# Mutating a minibinder against an ImmA/IrrE family metallo-endopeptidase

The target is an ImmA/IrrE family metallo-endopeptidase from Schleiferilactobacillus harbinensis.

Target sequence: MNSDLLDYLLGVAWDNGIGYKLTPMDDDHWLPVYLPTHNLIIINTNWYISQQIPLQLAHEIGHALNGDSEYEYQACFSASSKVENEATRRGLELIIPHVYENIEPCDANYQHFMEALAIPSHYTSMVVGIIDNFFIEREN

Starting binder: SIVEQLRKAKENGADPSTIYKLFARAASSDPDVADALFEAVMDPEELNPERLEEEVERFLEEVEQQ

Computed backbone of the complex, before any changes:
């Protein structure tokens, strides 16, 4: 299991003052959640696809970093799907530089990356775009 | 609305996993739901379907009293 990646993401949360509770819930389908009023992330360590836990954590960190607590609350009646998509993008922007730090572009394999973290295939274009941008910025 | 989806799912006898998903989504946009979920999760006893059901019922009753 990606314990190094999980430790890295918990460190990001800690460095940004974001609380977290990782707990085995009774139901292996209990979803993660970010509680804005408590600035707290809750992650179900019994989640039935354990490979998804790092992206779940990164996604909730994305909500906290994007400041979604006040904006999302005030906009809860009008624009939630854009907010969720941006939280996922922000989470992948945390994960990808960490995972790809020592990987050359010719050795990059986004399909293997997505399979290892069980990332849903509808995020493929977002993942590829973030990886490409990472390599562009590293060449500068 | 997510509150209406939650109420209808409960009236239709949806399974606990479906109820949790709707309630957890509501927590991100409603501080009263976030507080209820926080208390249910932070209880020394782990959250279970029966405890979740109680919190959802309490929340829906509070919404009706508004």
């Amino acid at each position: 299991m990606n314990s190094d990646l999980l430790d890295y993401l918990l460190g990001v949360a800690w460095d940004n003052g974001i609380g977290y509770k990782l707990t085995p819930m009774d139901d292996d389908h209990w979803l993660p959640v970010y509680l804005p009023t408590h600035n707290l992330i809750i992650i179900n360590t019994n989640w039935y696809i354990s490979q998804q836990i790092p992206l779940q954590l990164a996604h909730e960190i994305g909500h906290a970093l994007n400041g979604d607590s006040e904006y999302e609350y005030q906009a809860c009646f009008s624009a939630s799907s854009k907010v969720e998509n941006e939280a996922t993008r922000r989470g992948l922007e945390l994960i990808i530089p960490h995972v790809y730090e020592n990987i050359e572009p010719c050795d990059a394999n986004y399909q293997h990356f997505m399979e290892a973290l069980a990332i849903p295939s509808h995020y493929t274009s977002m993942v590829v775009g973030i990886i490409d941008n990472f390599f562009i910025e590293r060449e500068n | 609305s997510i509150v209406e989806q939650l109420r209808k799912a409960k009236e239709n006898g949806a399974d606990p996993s479906t109820i949790y998903k709707l309630f957890a989504r509501a927590a991100s946009s409603d501080p009263d739901v976030a507080d209820a979920l926080f208390e249910a999760v932070m209880d020394p006893e782990e959250l279970n379907p029966e405890r979740l059901e109680e919190e959802v019922e309490r929340f829906l009753e509070e919404v009706e009293q508004q």

All structures and binding changes here are computed predictions, not measurements.

## Y20→W/S28→V

Where Y20→W/S28→V is made, the binder's predicted affinity climbs sharply. The starting binder has no reliably modelled placement, whereas this mutant docks using helix 2. W20 rests against target M25, W30 and L31 and hydrogen-bonds to the L31 backbone, while V28 meets target P36, E70, Y71 and Y73. Both plausibly bury nonpolar surface, though their contributions can't be separated. Both carry forward.

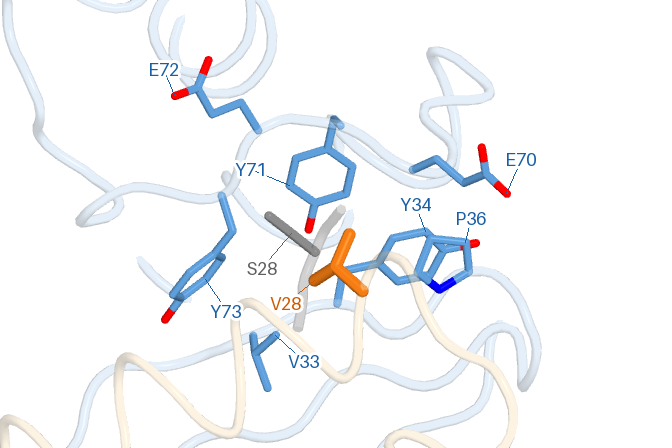
S28→V near target P36, E70 and Y73, with the old side chain gray, the new one orange and target residues blue. Dashes in these pictures mark polar contacts in a single prediction; some don't hold up in repeat predictions, and the text doesn't count them.

## S17→R/K21→R/D35→E/F38→W

Applied to the best design so far, S17→R/K21→R/D35→E/F38→W is predicted to be highly detrimental to binding. Beforehand, S17 touches target H29, binder K21 touches target L31, D35 hydrogen-bonds to target H38, and F38 lies against target H38 and L40. The mutant has no dependable docking arrangement. All four side chains grow, so crowding is one possible cause.

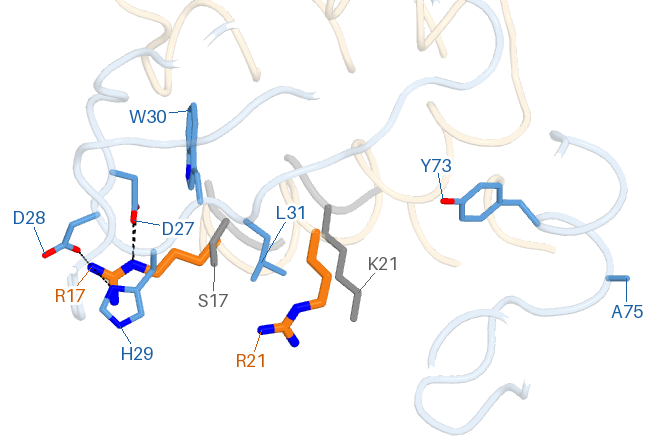
S17→R/K21→R near target H29, W30 and L31.

## V28→M/L37→V

V28→M/L37→V is a probable impairment. Methionine reaches target Y34 and H63 instead of valine's patch around P36, and binder P16 loses its hold on target W30. In helix 3, V37 settles against target L35, which leucine only grazed. The longer side chain at 28 may seat helix 2 less well.

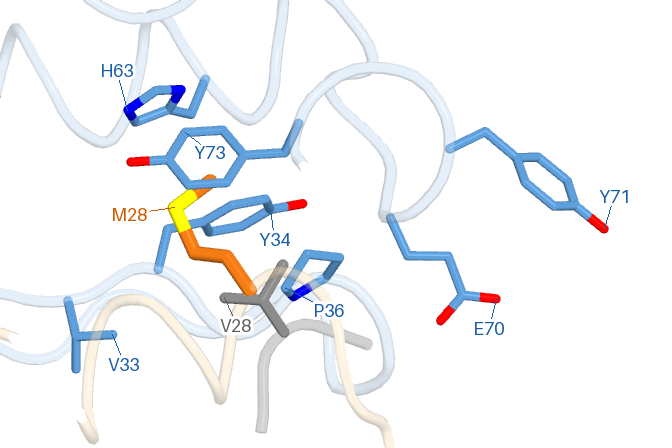
V28→M among target Y34, P36 and H63.

## P16→S/K21→Y/A24→S/E46→R

With P16→S/K21→Y/A24→S/E46→R, modelled affinity rises substantially. S16 keeps proline's contacts with target W30 and adds hydrogen bonds to target D27 and W30, which proline's side chain cannot make. Loop residue R46 sits more firmly against target P24, and its positive charge may suit the acidic D26–D28 stretch nearby.

There are losses too: Y21 only brushes target L31, and S24 keeps target V33 but gives up Y73. No single mutation can take the credit, and all four carry forward.

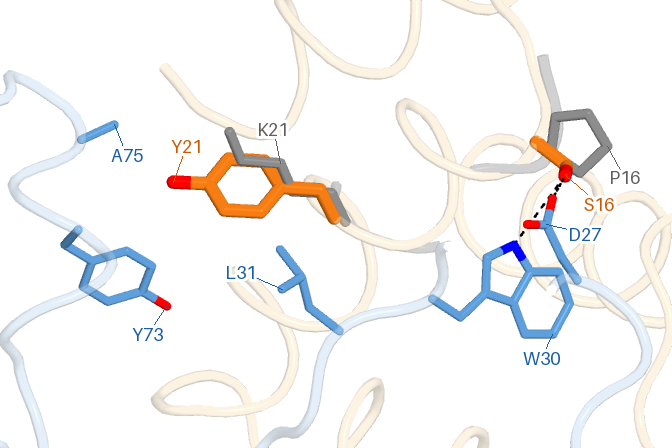
P16→S/K21→Y beside target D27, W30 and L31.

## S16→G/R25→H

S16→G/R25→H is predicted to harm binding badly. Glycine retains the backbone hydrogen bond to target W30 but lacks serine's hydroxyl and its bonds to D27 and W30. Further along helix 2, H25 loses arginine's hydrogen bond to the backbone of target P32. These missing polar links probably explain the drop.

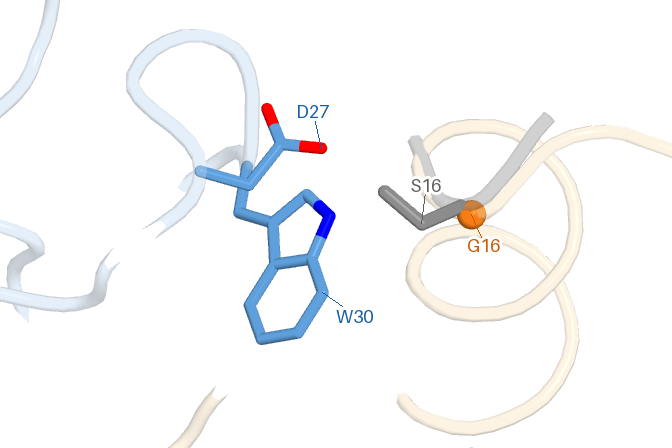
S16→G beside target D27 and W30.

## R25→F/R46→Q

R25→F/R46→Q is a likely setback. F25 exchanges the hydrogen bond to target P32 for contact with target F77. Q46 keeps touching target P24, bonds to its backbone and also reaches M25. The new contacts apparently don't compensate, perhaps because two positive charges disappear opposite an acidic target.

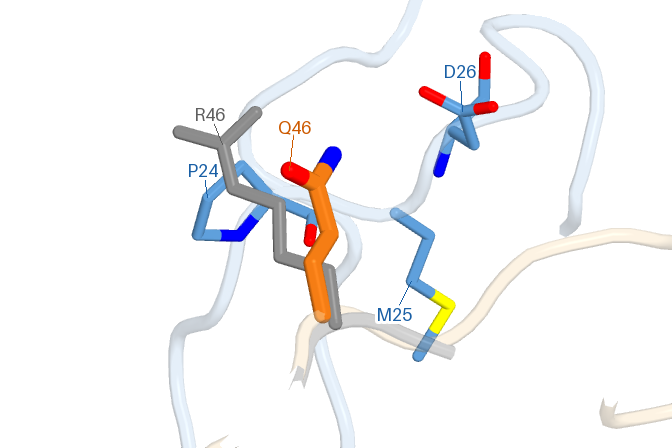
R46→Q near target P24, M25 and D26.

## V28→S/M42→I

Where V28→S/M42→I is made, expected affinity falls steeply. Serine only skims target P36, which valine covered. In helix 3, I42 loses methionine's contacts with target K21 and L40, plausibly because the branched side chain has less reach. Packing thins at two separate sites.

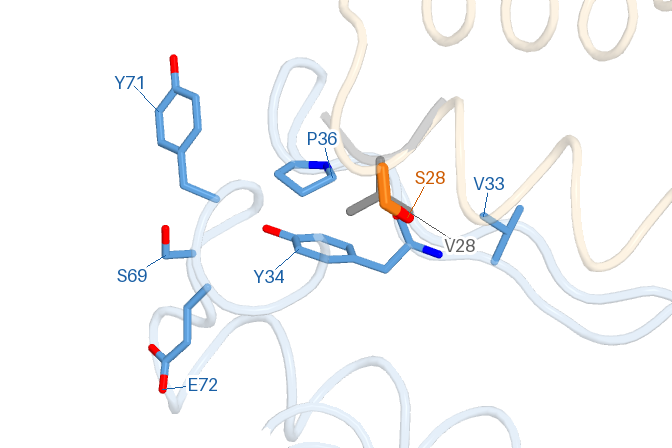
V28→S near target Y34 and P36.

## S16→P/V28→S/A34→D/L47→V

Applied to this binder, S16→P/V28→S/A34→D/L47→V is predicted to be strongly detrimental. The binder shifts, carrying S28 over to target L35 and T37. P16 loses the hydrogen bonds to target D27 and W30, V47 loses the backbone pairing with target D26, and D34 finds no stable partner. With so much movement, the cause can't be narrowed down.

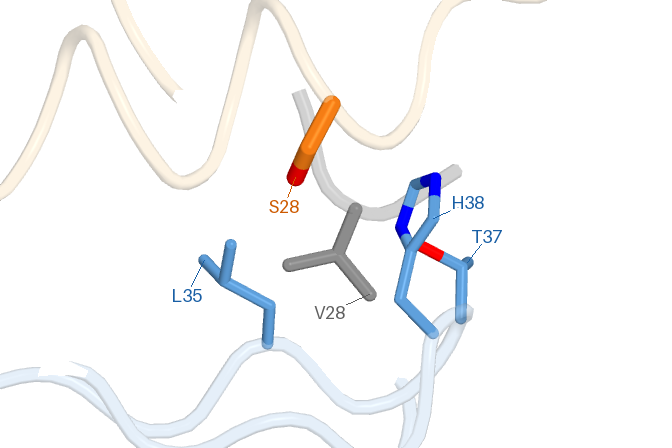
V28→S near target L35, T37 and H38, with the old binder overlaid on the new pose.

## W20→Y/V28→S/R46→A/N48→D

For W20→Y/V28→S/R46→A/N48→D, the forecast is a major impairment. Y20 still touches target M25 and W30 but lacks tryptophan's hydrogen bond to the L31 backbone, suggesting that the indole offers more than bulk. S28 and A46 make only glancing contact with target P36 and P24, respectively. D48 stays beside target D26, where like charges may repel.

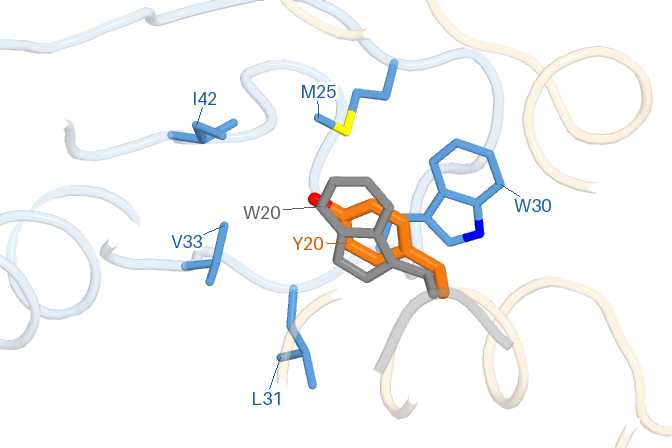
W20→Y among target M25, W30 and L31.

## S24→E/L47→E

With S24→E/L47→E, computed affinity plunges. E24 moves from target V33 to W30 and L31, and binder S16 loses its contacts with W30. In the loop, E47 gives up both leucine's packing against target W30 and its backbone bond with D26. Glutamate seems poorly matched to this aromatic ring flanked by acids.

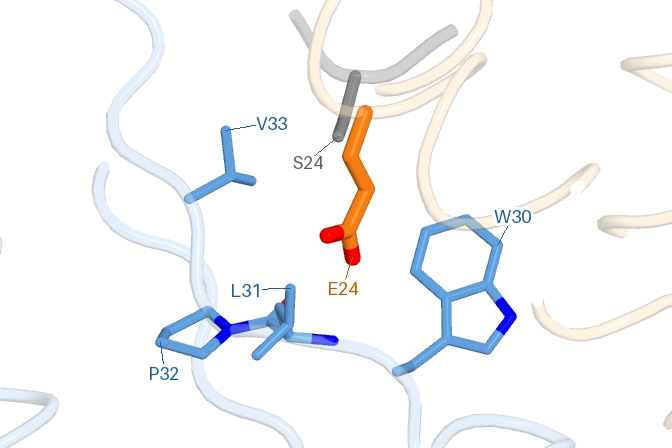
S24→E near target W30, L31 and V33.

## S16→P/R25→S

S16→P/R25→S is predicted to be unfavorable for binding. Proline again forfeits the hydrogen bonds to target D27 and W30, and S25 appears too short to reach the backbone of target P32. Binder S17 picks up a bond to target D27 while leaving H29, which may cushion the loss.

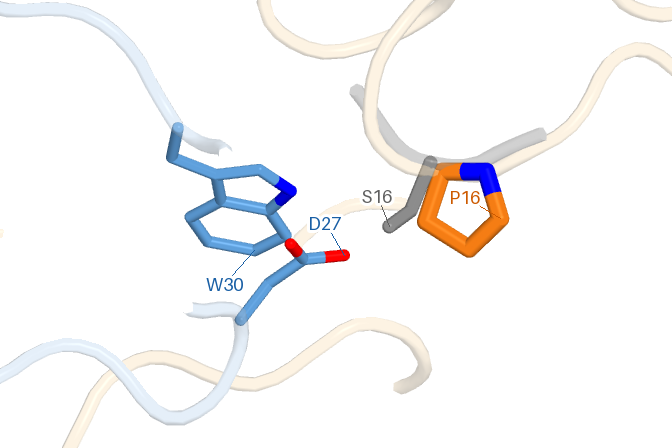
S16→P beside target D27 and W30.

## R25→D/V28→A/L47→F/P49→S

R25→D/V28→A/L47→F/P49→S is a probable large step backward. D25 has no lasting target contact, and A28 scarcely reaches target P36. F47 still meets target W30 but loses the backbone bond with D26, while S49 gains a backbone bond to D26 and leaves W30. Thinner packing and the charge reversal could both contribute.

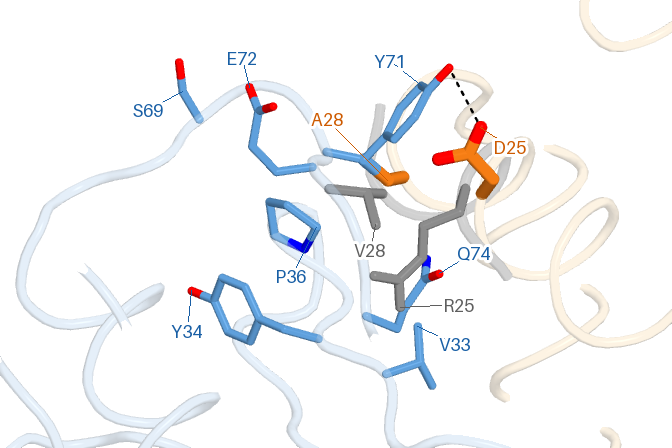
R25→D/V28→A near target V33, P36 and Q74.

## S29→I/F38→V

Where S29→I/F38→V is made, predicted affinity climbs. In helix 2, I29 lies against target Q74, whereas serine touched Y73. In helix 3, V38 keeps phenylalanine's partners, target H38 and L40, so a ring seems unnecessary there. The contacts don't reveal which mutation helps, and both carry forward.

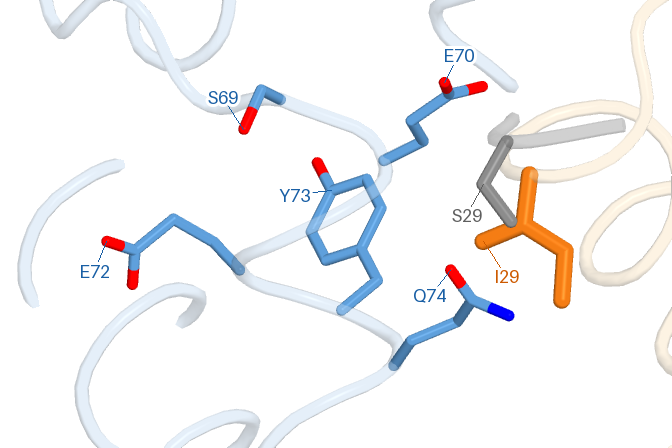
S29→I near target Y73 and Q74.

## A34→S/L37→K

Applied to the best design so far, A34→S/L37→K is predicted to be very damaging. The mutant can no longer be placed reliably. Previously, A34 only grazed the target, while L37 sat against target L35 and I42. Putting a charge on that greasy patch is a plausible cause.

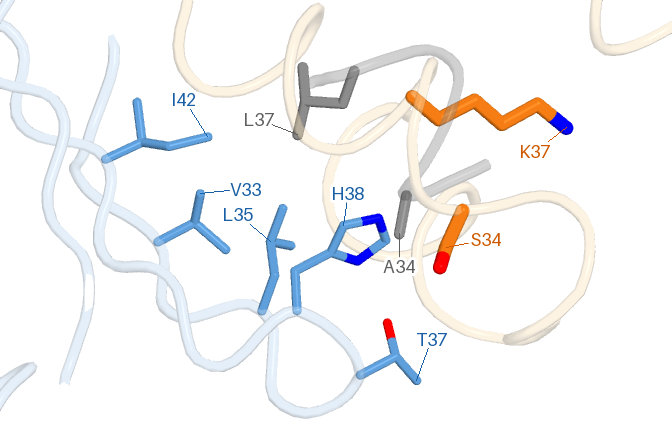
A34→S/L37→K overlaid on the earlier design's pose, near target L35, H38 and I42.

## L37→K/P49→A

L37→K/P49→A is a probable severe impairment. K37 touches target V33 and I42 but loses L35, and A49 in helix 4 retains little of proline's contact with target W30. Lysine at 37 now appears in two poor mutants, which supports a preference for a nonpolar residue, though neither tests it alone.

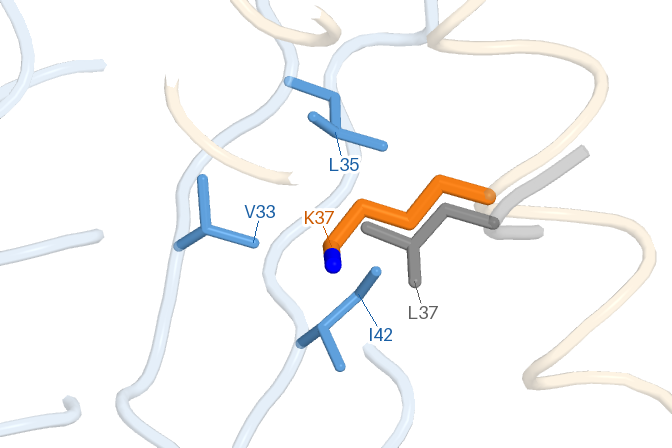
L37→K among target V33, L35 and I42.

## S16→T/S24→N/M42→E/P49→K

With S16→T/S24→N/M42→E/P49→K, modelled affinity drops. T16 preserves the side-chain hydrogen bonds but not the backbone bond to target W30, and N24 adds a bond to target Y73. E42 hardly touches target K21 despite their opposite charges. K49 trades target W30 for D26 and D27, while binder L47 loses its backbone pairing with D26. The losses around this target loop may outweigh the new bonds.

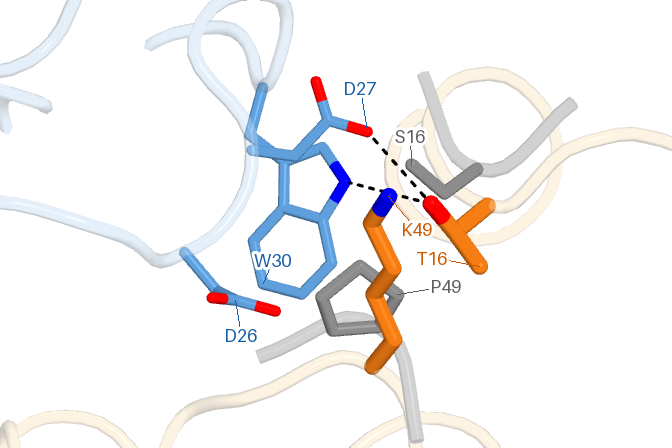
S16→T/P49→K beside target D26, D27 and W30.

## The best design and what the target wants

The overall best is P16→S/Y20→W/K21→Y/A24→S/S28→V/S29→I/F38→V/E46→R, which has a confidently modelled interface and is predicted to bind far better than the start.

Final sequence: SIVEQLRKAKENGADSSTIWYLFSRAAVIDPDVADALVEAVMDPERLNPERLEEEVERFLEEVEQQ

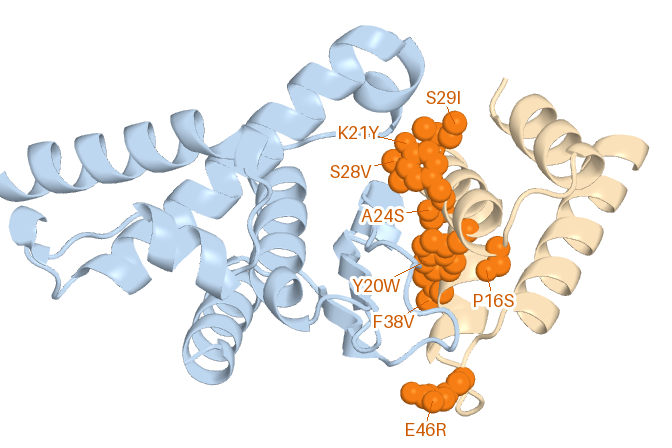
The final complex, with the target pale blue, the binder pale orange and mutated side chains as orange spheres.

Every mutant changes several positions, so individual preferences are inferences. The predictions favor a binder that surrounds the target loop from P24 to L31. That means serine at 16 to hydrogen-bond with target D27 and W30, tryptophan at 20 for packing and a bond to the target backbone, and L47 and P49 against target W30. Binder R46 adds a salt bridge to target D26 in the final model.

Elsewhere, they favor aliphatic side chains: V28 on target P36 and Y73, I29 on target Q74, L37 on target L35 and I42, V38 on target H38 and L40, and M42 on target K21. They also favor keeping arginine at 25, since every mutant replacing it fares worse.

They disfavor glycine or proline at 16, serine, alanine or methionine at 28, lysine at 37, and new acidic residues facing the target's D26–W30 stretch.